Reading an antibody interface on a STAS domain-containing protein

The target is a STAS domain-containing protein from Methanosphaera, and the sequence used here may be one domain of it: MVKELEVVNIIPRILSIGEIAKELFKEINKISDNEIILNFKGVEYMCVSFAQEYGHQKKLSKKKITETNISKENENLLNLSKNLYIY
The starting antibody, VH then VL, with residues numbered sequentially along each chain: VH: EVQLLESGGDLIQPGGSLRLSCAASGVTISSSYMSWVRQAPGKGLEWVSIIILRGKTNYADSVKGRFTISRDNSKNTLYLQMHSLRAEDTAVYYCARLIYDKNKAVWGKGTTVTVSS VL: DIVMTQSPSFLSASVGDRVTITCRASQGIFDDLAWYQQKPGKAPKLLIQAASKLASGVPSRFSGSGSGTEFTLTISSLQPEDFATYYCQQVGLSTSTFGQGTKVEIK

Predicted complex (target, then binder):
């Protein structure tokens, strides 16, 4: 089944530290649905640390995660950070 | 507008207990990452504790086991319960919103705890 | 715990000077760093979050840079109201630590 979550109902609108991404995925992992749509409407700022940790957590998740309503700037940051995240 | 108002600071003897309160307006405590930060006279800032998502709490090593951060969502109020107080706990205690959601980070004006015989 | 070390601990400067304060983390913290200004008898005021994002209402003469372990706060042209103590903070949800502070005084 598919579950849609508004991100700002779970974490702050200003994503200023990477640990916020860990907290987001702890909440996602409590949900029984295997397919999650994360709605980024209302997110105002995303730092590099958050974007990198988000990419890491998404890679580790067993759920199918898709993003909606993400600004071009934040989408570019997530895409850049995904490509730069190296273990 | 977000406002934080601390209260409960007092003069107390070593080994005593005290509960600090922080009444919040313009922000919902249950959806905020709230911290206590203290400053001893003439010294720098020291982080004390945080309460985050789902009520998870973390503490500085200097206060672990003696201090408990909590909140009452019905009163929109943050607390710091302090036990086994020591002279080194003497400080101004600030309630602060650590992660700012839309506006400026918010600090209260502080409440003074003095631990002295 | 992560140790945050500021330098200098104290500096004397004149109005109009360019001031640079550094903060070093004992281990990598990405850009999870904030800068604060504090005047005597007042609560701290947030200047910068995420190493370089200027807080709302803060004058543009303040800027921050760095990532990993080395961070700087720069005041491009010091004003009379900028004489204060400045703190860096490693911002974390498990632990969070402040630097020891840098007092900026008038020469």
């Amino acid at each position: 089944m598919v579950k849609e979550l508004e991100v700002v109902n779970i974490i702050p609108r200003i994503l200023s530290i990477g640990e916020i991404a860990k907290e987001l995925f702890k909440e996602i992992n409590k949900i029984s649905d295997n397919e999650i749509i994360l709605n980024f409407k209302g997110v105002e700022y995303m730092c590099v640390s958050f974007a990198q940790e988000y990419g890491h957590q998404k890679k580790l998740s067993k759920k199918k995660i898709t993003e909606t309503n993400i600004s071009k700037e934040n989408e570019n940051l997530l895409n850049l950070s995904k490509n730069l995240y190296i273990y | 507008e977000v406002q934080l108002l601390e209260s409960g600071g007092d003069l107390i003897q070593p080994g005593g207990s005290l509960r600090l309160s922080c009444a919040a307006s313009g922000v919902t405590i249950s959806s905020s990452y709230m911290s206590w930060v203290r400053q001893a006279p003439g010294k720098g800032l020291e982080w004390v504790s945080i309460i985050i998502l789902r009520g998870k709490t973390n503490y500085a090593d200097s206060v672990k086991g003696r201090f408990t951060i909590s909140r009452d969502n019905s009163k929109n109020t943050l607390y710091l319960q302090m036990h086994s107080l020591r002279a080194e706990d003497t400080a101004v205690y600030y309630c602060a919103r650590l992660i700012y959601d839309k506006n400026k980070a918010v600090w209260g004006k502080g409440t003074t705890v003095t631990v002295s015989s | 715990d992560i140790v945050m070390t500021q330098s200098p601990s104290f500096l004397s400067a004149s109005v109009g000077d360019r001031v640079t304060i550094t903060c070093r983390a004992s281990q990598g913290i990405f850009d999870d760093l904030a800068w604060y200004q504090q005047k005597p008898g007042k609560a701290p005021k947030l200047l910068i979050q995420a190493a370089s994002k200027l807080a709302s209402g803060v004058p543009s003469r303040f800027s921050g840079s760095g990532s990993g372990t080395e961070f700087t706060l720069t005041i491009s042209s010091l004003q009379p109201e900028d004489f204060a103590t400045y703190y860096c903070q490693q911002v974390g949800l498990s632990t969070s630590t402040f630097g020891q502070g840098t007092k900026v005084e008038i020469k």
The structures and the changes in binding described below are all computed by a model that scores predicted interfaces; none has been measured.

The starting antibody is the first current lead. What happens if VH I99G, in CDR-H3, is combined with VL V91N, in CDR-L3? The modelled interaction gets far weaker, and the lead stays as it is. In the lead, VH Ile99 rests against the target's Pro12 and Ile17, and VL Val91 also covers Ile17. The model finds no reliable placement for the mutant, so its new contacts can't be read. A likely reason is the loss of greasy surface: glycine has no side chain to offer and asparagine is polar. The pair doesn't show which mutation costs more.

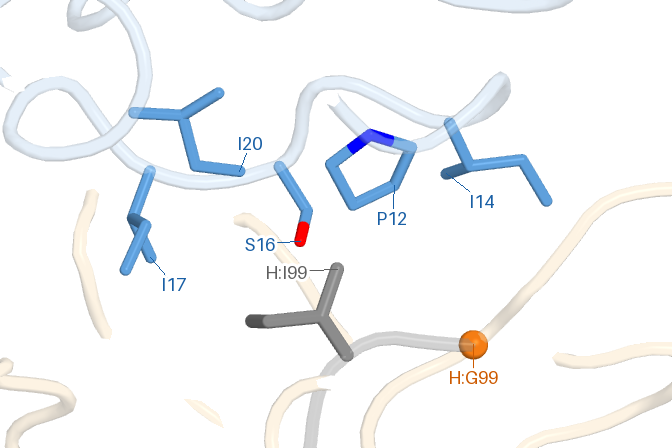
VH I99G laid onto the earlier design's pose, with the old side chain in gray, the new one in orange and target residues Pro12, Ile14, Ser16, Ile17 and Ile20 in blue. Only one of the repeated predictions is pictured each time, with dashes for its possible hydrogen bonds; the text follows the consensus of the predictions, so the two can differ.

Now take two VL positions together, F30L in CDR-L1 and K53F in CDR-L2. Does the pair help? It is a better predicted binder and becomes the current lead. Phe30 sits against the target's Ser49, and Leu30 keeps that contact while also reaching Gln52. Lys53 lies along the target's Tyr45; Phe53 stays there and adds Ile14. An aromatic ring probably suits this greasy, aromatic patch better than a charged lysine does, though the two mutations are not tested apart.

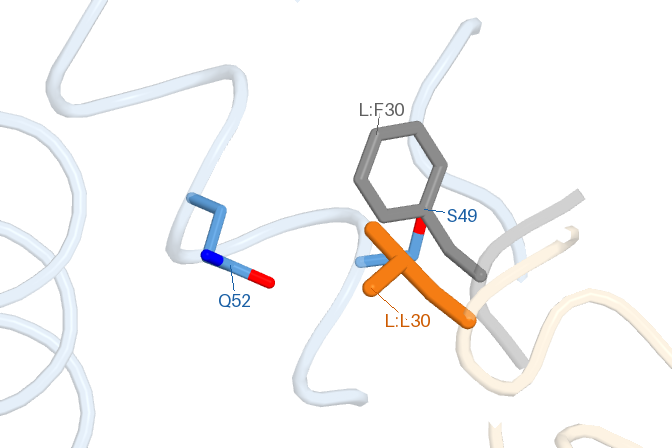
VL F30L beside target residues Ser49 and Gln52.

Can lysine serve at two other positions, with VH I52K in CDR-H2 and VL L93K in CDR-L3? The combination is predicted to be severely damaging, so it is not carried forward. VH Ile52 lies against the target's Glu23. VL Leu93 covers Ile17 and Glu19, and its backbone hydrogen-bonds to Glu19. The mutant has no dependable pose. Lysine's charge is probably a poor replacement for leucine beside Ile17, but the share owed to each mutation is unknown.

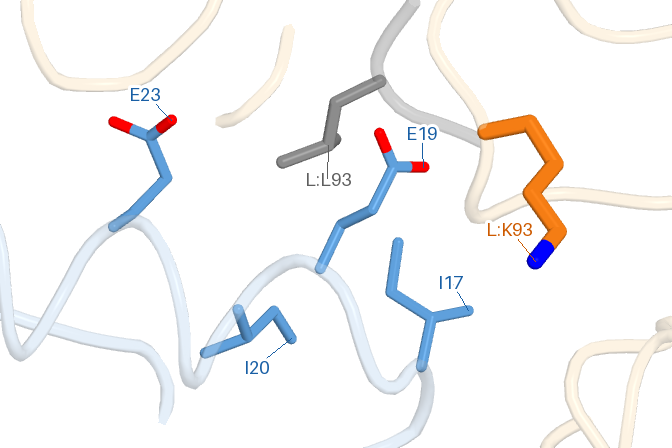
VL L93K laid onto the earlier design's pose, with target residues Ile17, Glu19, Ile20 and Glu23.

What if VH position 52 becomes small and polar instead, through I52T alone? Computed binding goes up, and this mutant is the new current lead. Ile52 has been leaning on the target's Glu23, while Thr52 only grazes it. Elsewhere, VL Leu93 now reaches Glu23 as well. A greasy isoleucine is an awkward partner for a charged glutamate, which may be why a smaller, more polar residue does better here even with less contact of its own.

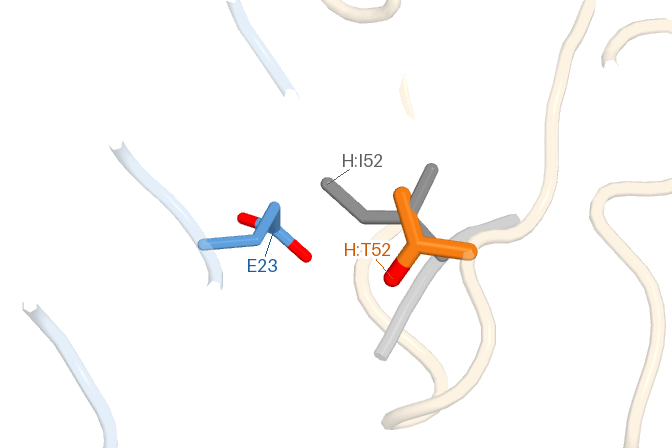
VH I52T beside target residue Glu23.

Is there room for one more methyl group in CDR-L3, with VL S94T? The mutation is predicted to be tolerated, with binding about unchanged, so the lead stays. Ser94 hydrogen-bonds to the target's Glu19 through both its backbone and its side chain, and Thr94 does the same. Both residues carry a hydroxyl, which fits the lack of any real change.

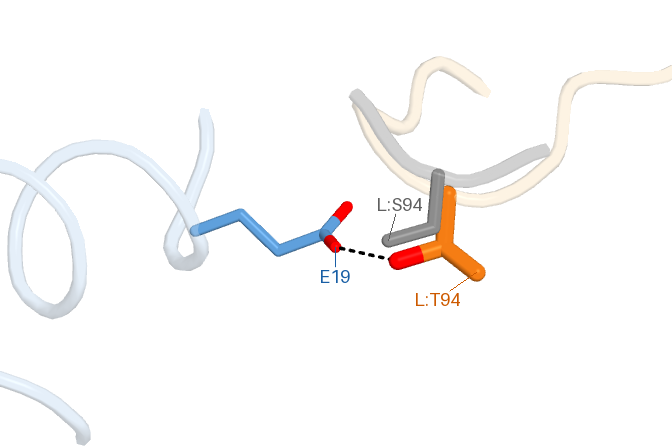
VL S94T beside target residue Glu19.

What do VL D32N, in CDR-L1, and VL L93F, in CDR-L3, do together? They make a poorer predicted binder, and the lead is kept. Asp32 touches the target's Ile17, and its side chain hydrogen-bonds to Ser49 and to the backbone of Gly18. Asn32 keeps all but the Gly18 bond. Phe93 holds on to Leu93's contacts with Ile17, Glu19 and Glu23 and adds Ile20. VL Ser94 loses its hydrogen bond to Glu19, yet several contacts appear elsewhere, including a salt bridge from VH Lys102 to the target's Glu44. The lost Gly18 bond may matter, but the contacts don't settle the cause.

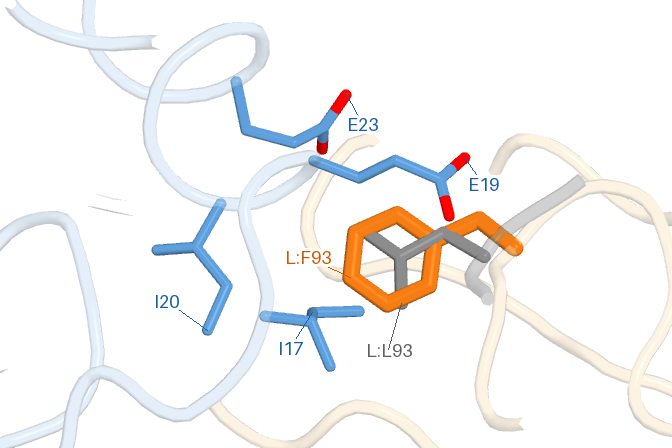
VL L93F beside target residues Ile17, Glu19, Ile20 and Glu23.

Could an acidic residue replace the tyrosine in CDR-H1, as in VH Y33D? Computed binding goes down sharply, and the lead does not change. Tyr33 lies against the target's Pro12, whereas Asp33 leaves the model without a trustworthy pose. Aspartate is small, charged and has no ring, so it probably can't cover the proline as tyrosine does.

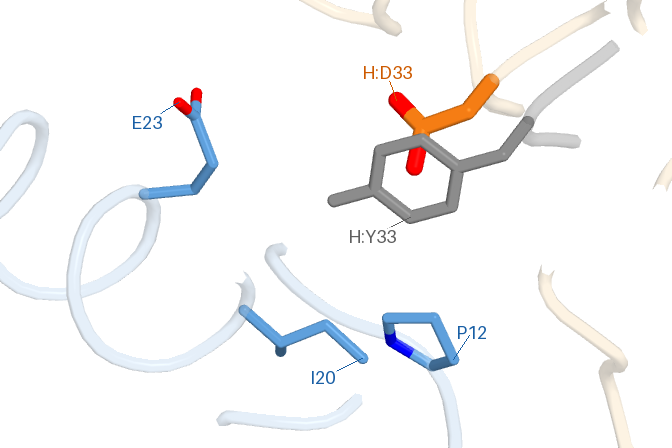
VH Y33D beside target residues Pro12, Ile20 and Glu23.

Suppose the same tyrosine becomes a neutral polar residue, VH Y33N, while VL D32A shortens a CDR-L1 side chain. Does that fare better? No: the modelled interaction is far weaker than the lead's, and the lead remains. Tyr33 again gives up its place on the target's Pro12. Alanine at VL 32 can't form the side-chain hydrogen bonds that Asp32 makes to Ser49 and to the backbone of Gly18. Either loss could plausibly hurt, but with no reliable pose and two mutations at once, they can't be weighed separately.

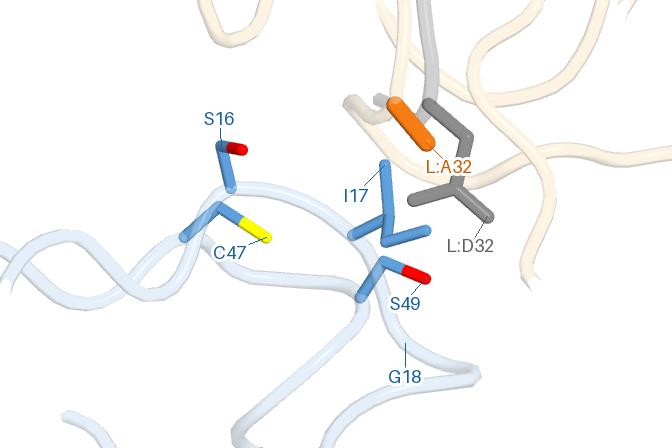
VL D32A laid onto the earlier design's pose, with target residues Ser16, Ile17, Gly18, Cys47 and Ser49.

What follows from trimming two VH side chains, L53V in CDR-H2 and K102G in CDR-H3? The pair is predicted to be advantageous and becomes the current lead. Neither position does much in the old lead: Leu53 brushes the target's Ile10, Ile11 and Pro12, and Lys102 brushes Ile14. Val53 makes no lasting contact, and Gly102 still skims Ile14. The visible gain is at VH Tyr33, which now packs against the target's Ile20 and hydrogen-bonds to Glu23, although VL Ser94 loses its hydrogen bond to Glu19. Smaller side chains may let Tyr33 settle more closely, but the pair doesn't show which mutation helps.

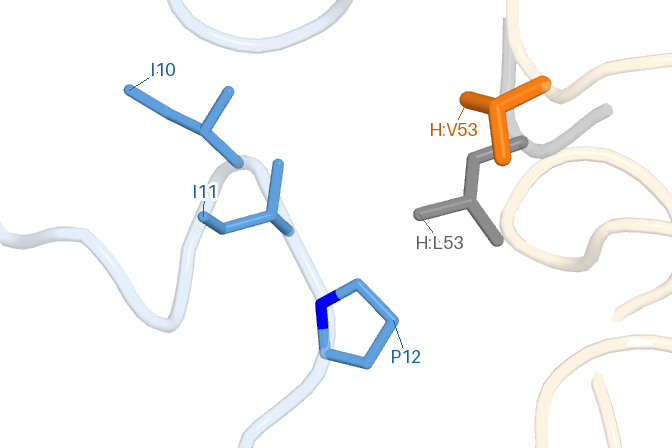
VH L53V beside target residues Ile10, Ile11 and Pro12.

Does VH A105G, in CDR-H3, make a difference when joined with VL S94T, in CDR-L3? The modelled binding is about the same, and the lead stays. VH position 105 has no lasting target contact before or after. Ser94 now only skims the target's Glu19, while Thr94 hydrogen-bonds to it. That extra bond brings no clear predicted gain, and the contacts don't say why.

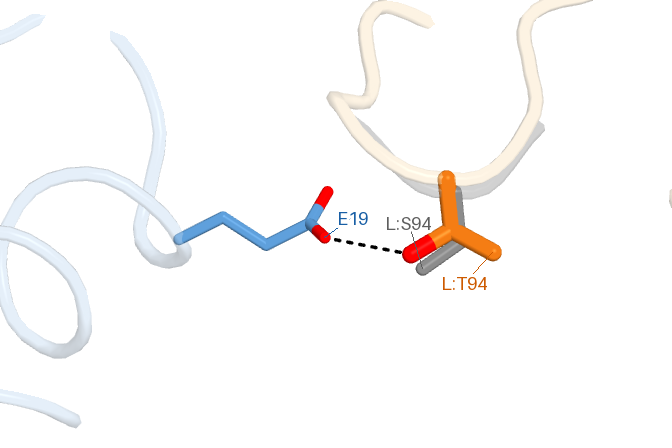
VL S94T beside target residue Glu19.

How much does the exact shape of the greasy residue in CDR-H3 matter, if VH I99L is tried? Very little: the mutant is predicted to bind about as well as the lead, which is retained. Ile99 covers the target's Pro12 and Ile17; Leu99 covers both and reaches Ile20 too. The two side chains are similar in size and greasiness, which probably explains the near tie.

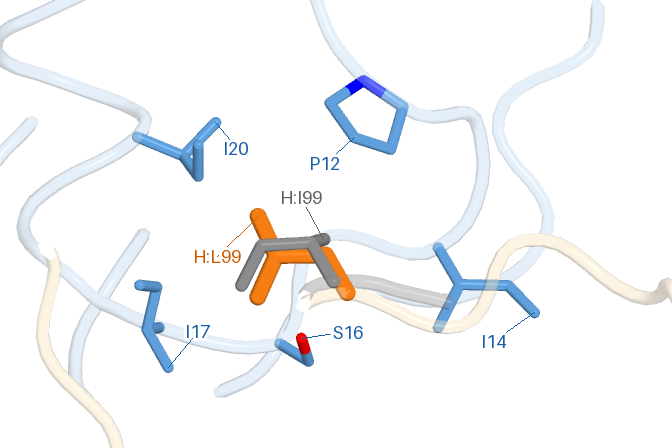
VH I99L beside target residues Pro12, Ile14, Ser16, Ile17 and Ile20.

What if two VL positions turn basic, with D32K in CDR-L1 and A50R in CDR-L2? The mutant is a far poorer predicted binder, and the lead is unchanged. Asp32 has its contact with the target's Ile17 and its hydrogen bonds to Ser49 and the Gly18 backbone, while Ala50 fits against Ser16 and Tyr45. No believable pose emerges for the replacements. Reversing the charge at 32 and putting a bulky arginine at 50 are both plausible causes, and they are not separated.

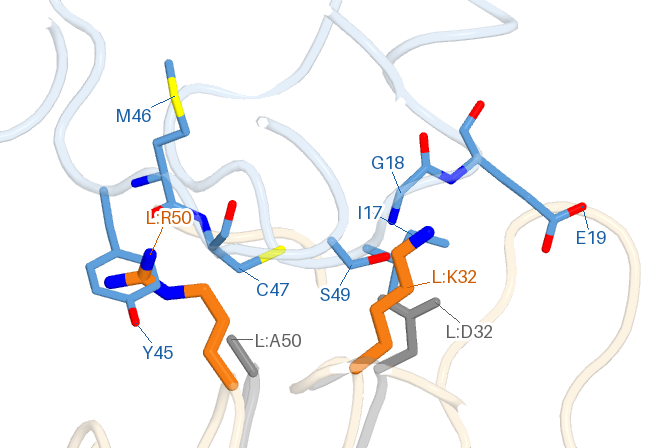
VL D32K and A50R laid onto the earlier design's pose, with target residues Ile17, Gly18, Glu19, Tyr45, Met46, Cys47 and Ser49.

Can a new charge pair make up for a missing hydroxyl, with VH Y33F in CDR-H1 and VH T52R in CDR-H2? Not according to the model: computed binding goes down, and the lead holds. Tyr33 packs on the target's Pro12, Ile20 and Glu23 and hydrogen-bonds to Glu23. Phe33 keeps Pro12 and Glu23 but loses Ile20 and the hydrogen bond. Arg52 gains a salt bridge with Glu23, where Thr52 made only slight contact, but it also places its positive charge near the target's Lys26. The lost hydrogen bond may contribute, though the two effects are entangled.

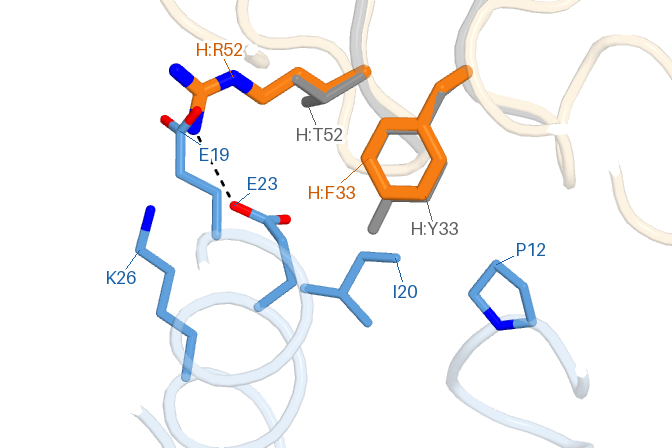
VH Y33F and T52R beside target residues Pro12, Glu19, Ile20, Glu23 and Lys26.

Does the acidic residue next to VL Asp32 matter as well? VL D31R, in CDR-L1, tests it alone. It is predicted to be highly damaging, and the lead stays. Asp31 touches the target's Cys47 and Val48, and its side chain hydrogen-bonds to the backbone of Val48 and Ser49. Arg31 merely skims Ser49. The whole pose shifts, and VH Ile99 loses Pro12. An arginine, longer and oppositely charged, probably can't take over the aspartate's role.

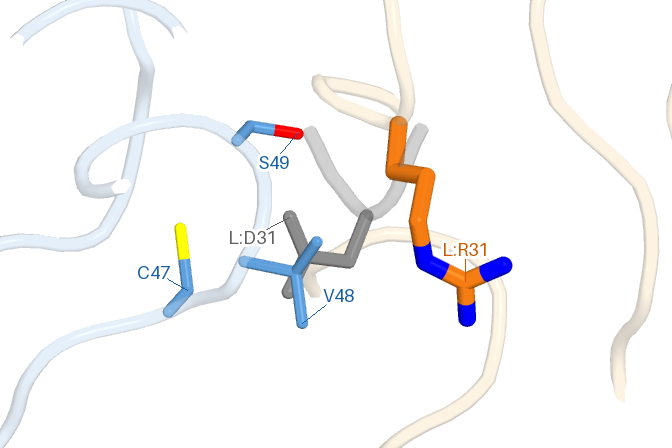
VL D31R beside target residues Cys47, Val48 and Ser49.

What does a small hydroxyl add in CDR-L3, with VL G92S? Nothing clear: the mutation is predicted to be tolerated, and the lead is kept. Gly92 lightly meets the target's Ile17 and Glu19, while Ser92 hydrogen-bonds to Glu19. Serine is small enough to fit without evident harm, but the new bond earns no visible predicted benefit.

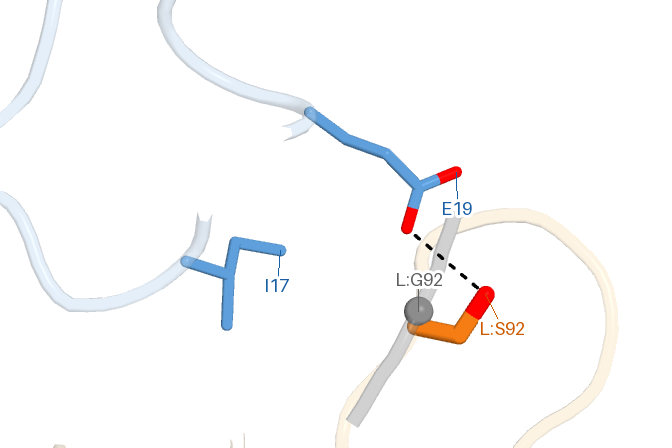
VL G92S beside target residues Ile17 and Glu19.

Would a different basic residue suit CDR-L1 better, with VL D31K joined by VL S94A in CDR-L3? The predicted interaction is far weaker, and the lead stands. Lys31 has no lasting contact in place of Asp31's touch on the target's Cys47 and Val48 and its hydrogen bonds to the Val48 and Ser49 backbone. Ala94 also loses Ser94's slight contact with Glu19. Farther away, VH Tyr33 lets go of Glu23 and VH Ile99 of Pro12. The reversed charge at 31 is a likely contributor, though Ala94 can't be cleared.

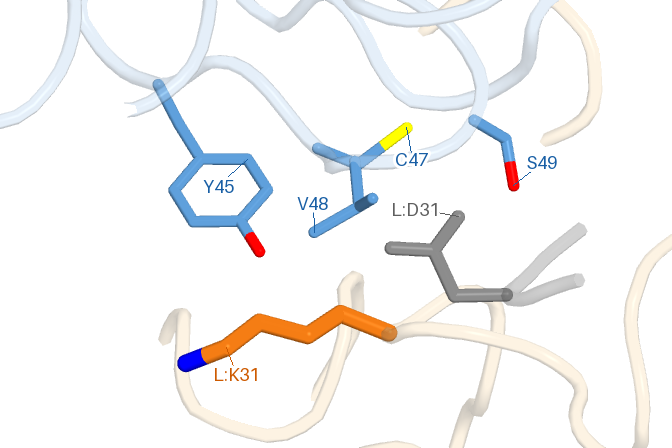
VL D31K beside target residues Tyr45, Cys47, Val48 and Ser49.

The overall best is therefore the mutant carrying VH I52T, L53V and K102G with VL F30L and K53F, and it is predicted to bind far better than the starting antibody.
The final design, VH then VL: VH: EVQLLESGGDLIQPGGSLRLSCAASGVTISSSYMSWVRQAPGKGLEWVSIITVRGKTNYADSVKGRFTISRDNSKNTLYLQMHSLRAEDTAVYYCARLIYDGNKAVWGKGTTVTVSS VL: DIVMTQSPSFLSASVGDRVTITCRASQGILDDLAWYQQKPGKAPKLLIQAASFLASGVPSRFSGSGSGTEFTLTISSLQPEDFATYYCQQVGLSTSTFGQGTKVEIK

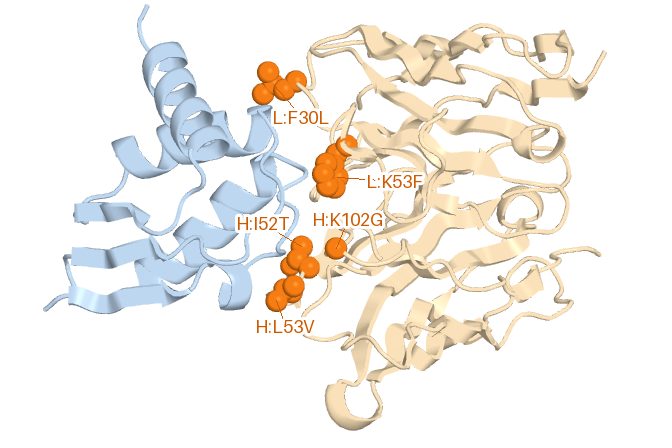
The whole final complex, with the target in pale blue, the binder in pale orange and the side chains that differ from the start shown as orange spheres.

What does this target want from a binder? The predictions favor greasy side chains around the target's Pro12 and Ile17. At VH 99, isoleucine and leucine do about equally well, while glycine fails in a pair with VL V91N. Leucine is the best residue tried at VL 93, though phenylalanine and lysine were each tested only alongside another mutation. Phenylalanine at VL 53 and leucine at VL 30 are favored as a pair.

The predictions also favor aspartate at VL 31 and 32, where its side chain hydrogen-bonds to the target's backbone. Arginine at 31 is damaging on its own, and lysine there fails in a pair. At 32, asparagine, alanine and lysine all do worse, each with a partner mutation. Tyrosine is favored at VH 33, where it offers both a ring and a hydroxyl: aspartate fails alone, and asparagine and phenylalanine do worse in pairs.

At VH 52, facing Glu23, threonine beats isoleucine directly, and the mutants with lysine or arginine there also carry a second change. Smaller residues at VH 53 and 102 help as a pair. VL 92 and 94 accept small hydroxyl residues without clear gain, so a new hydrogen bond to Glu19 is not a reliable route to improvement. The main things to avoid are basic residues in place of the CDR-L1 aspartates and the loss of the tyrosine in CDR-H1; a bulky arginine at VL 50 is also suspect, though it was tried only together with D32K.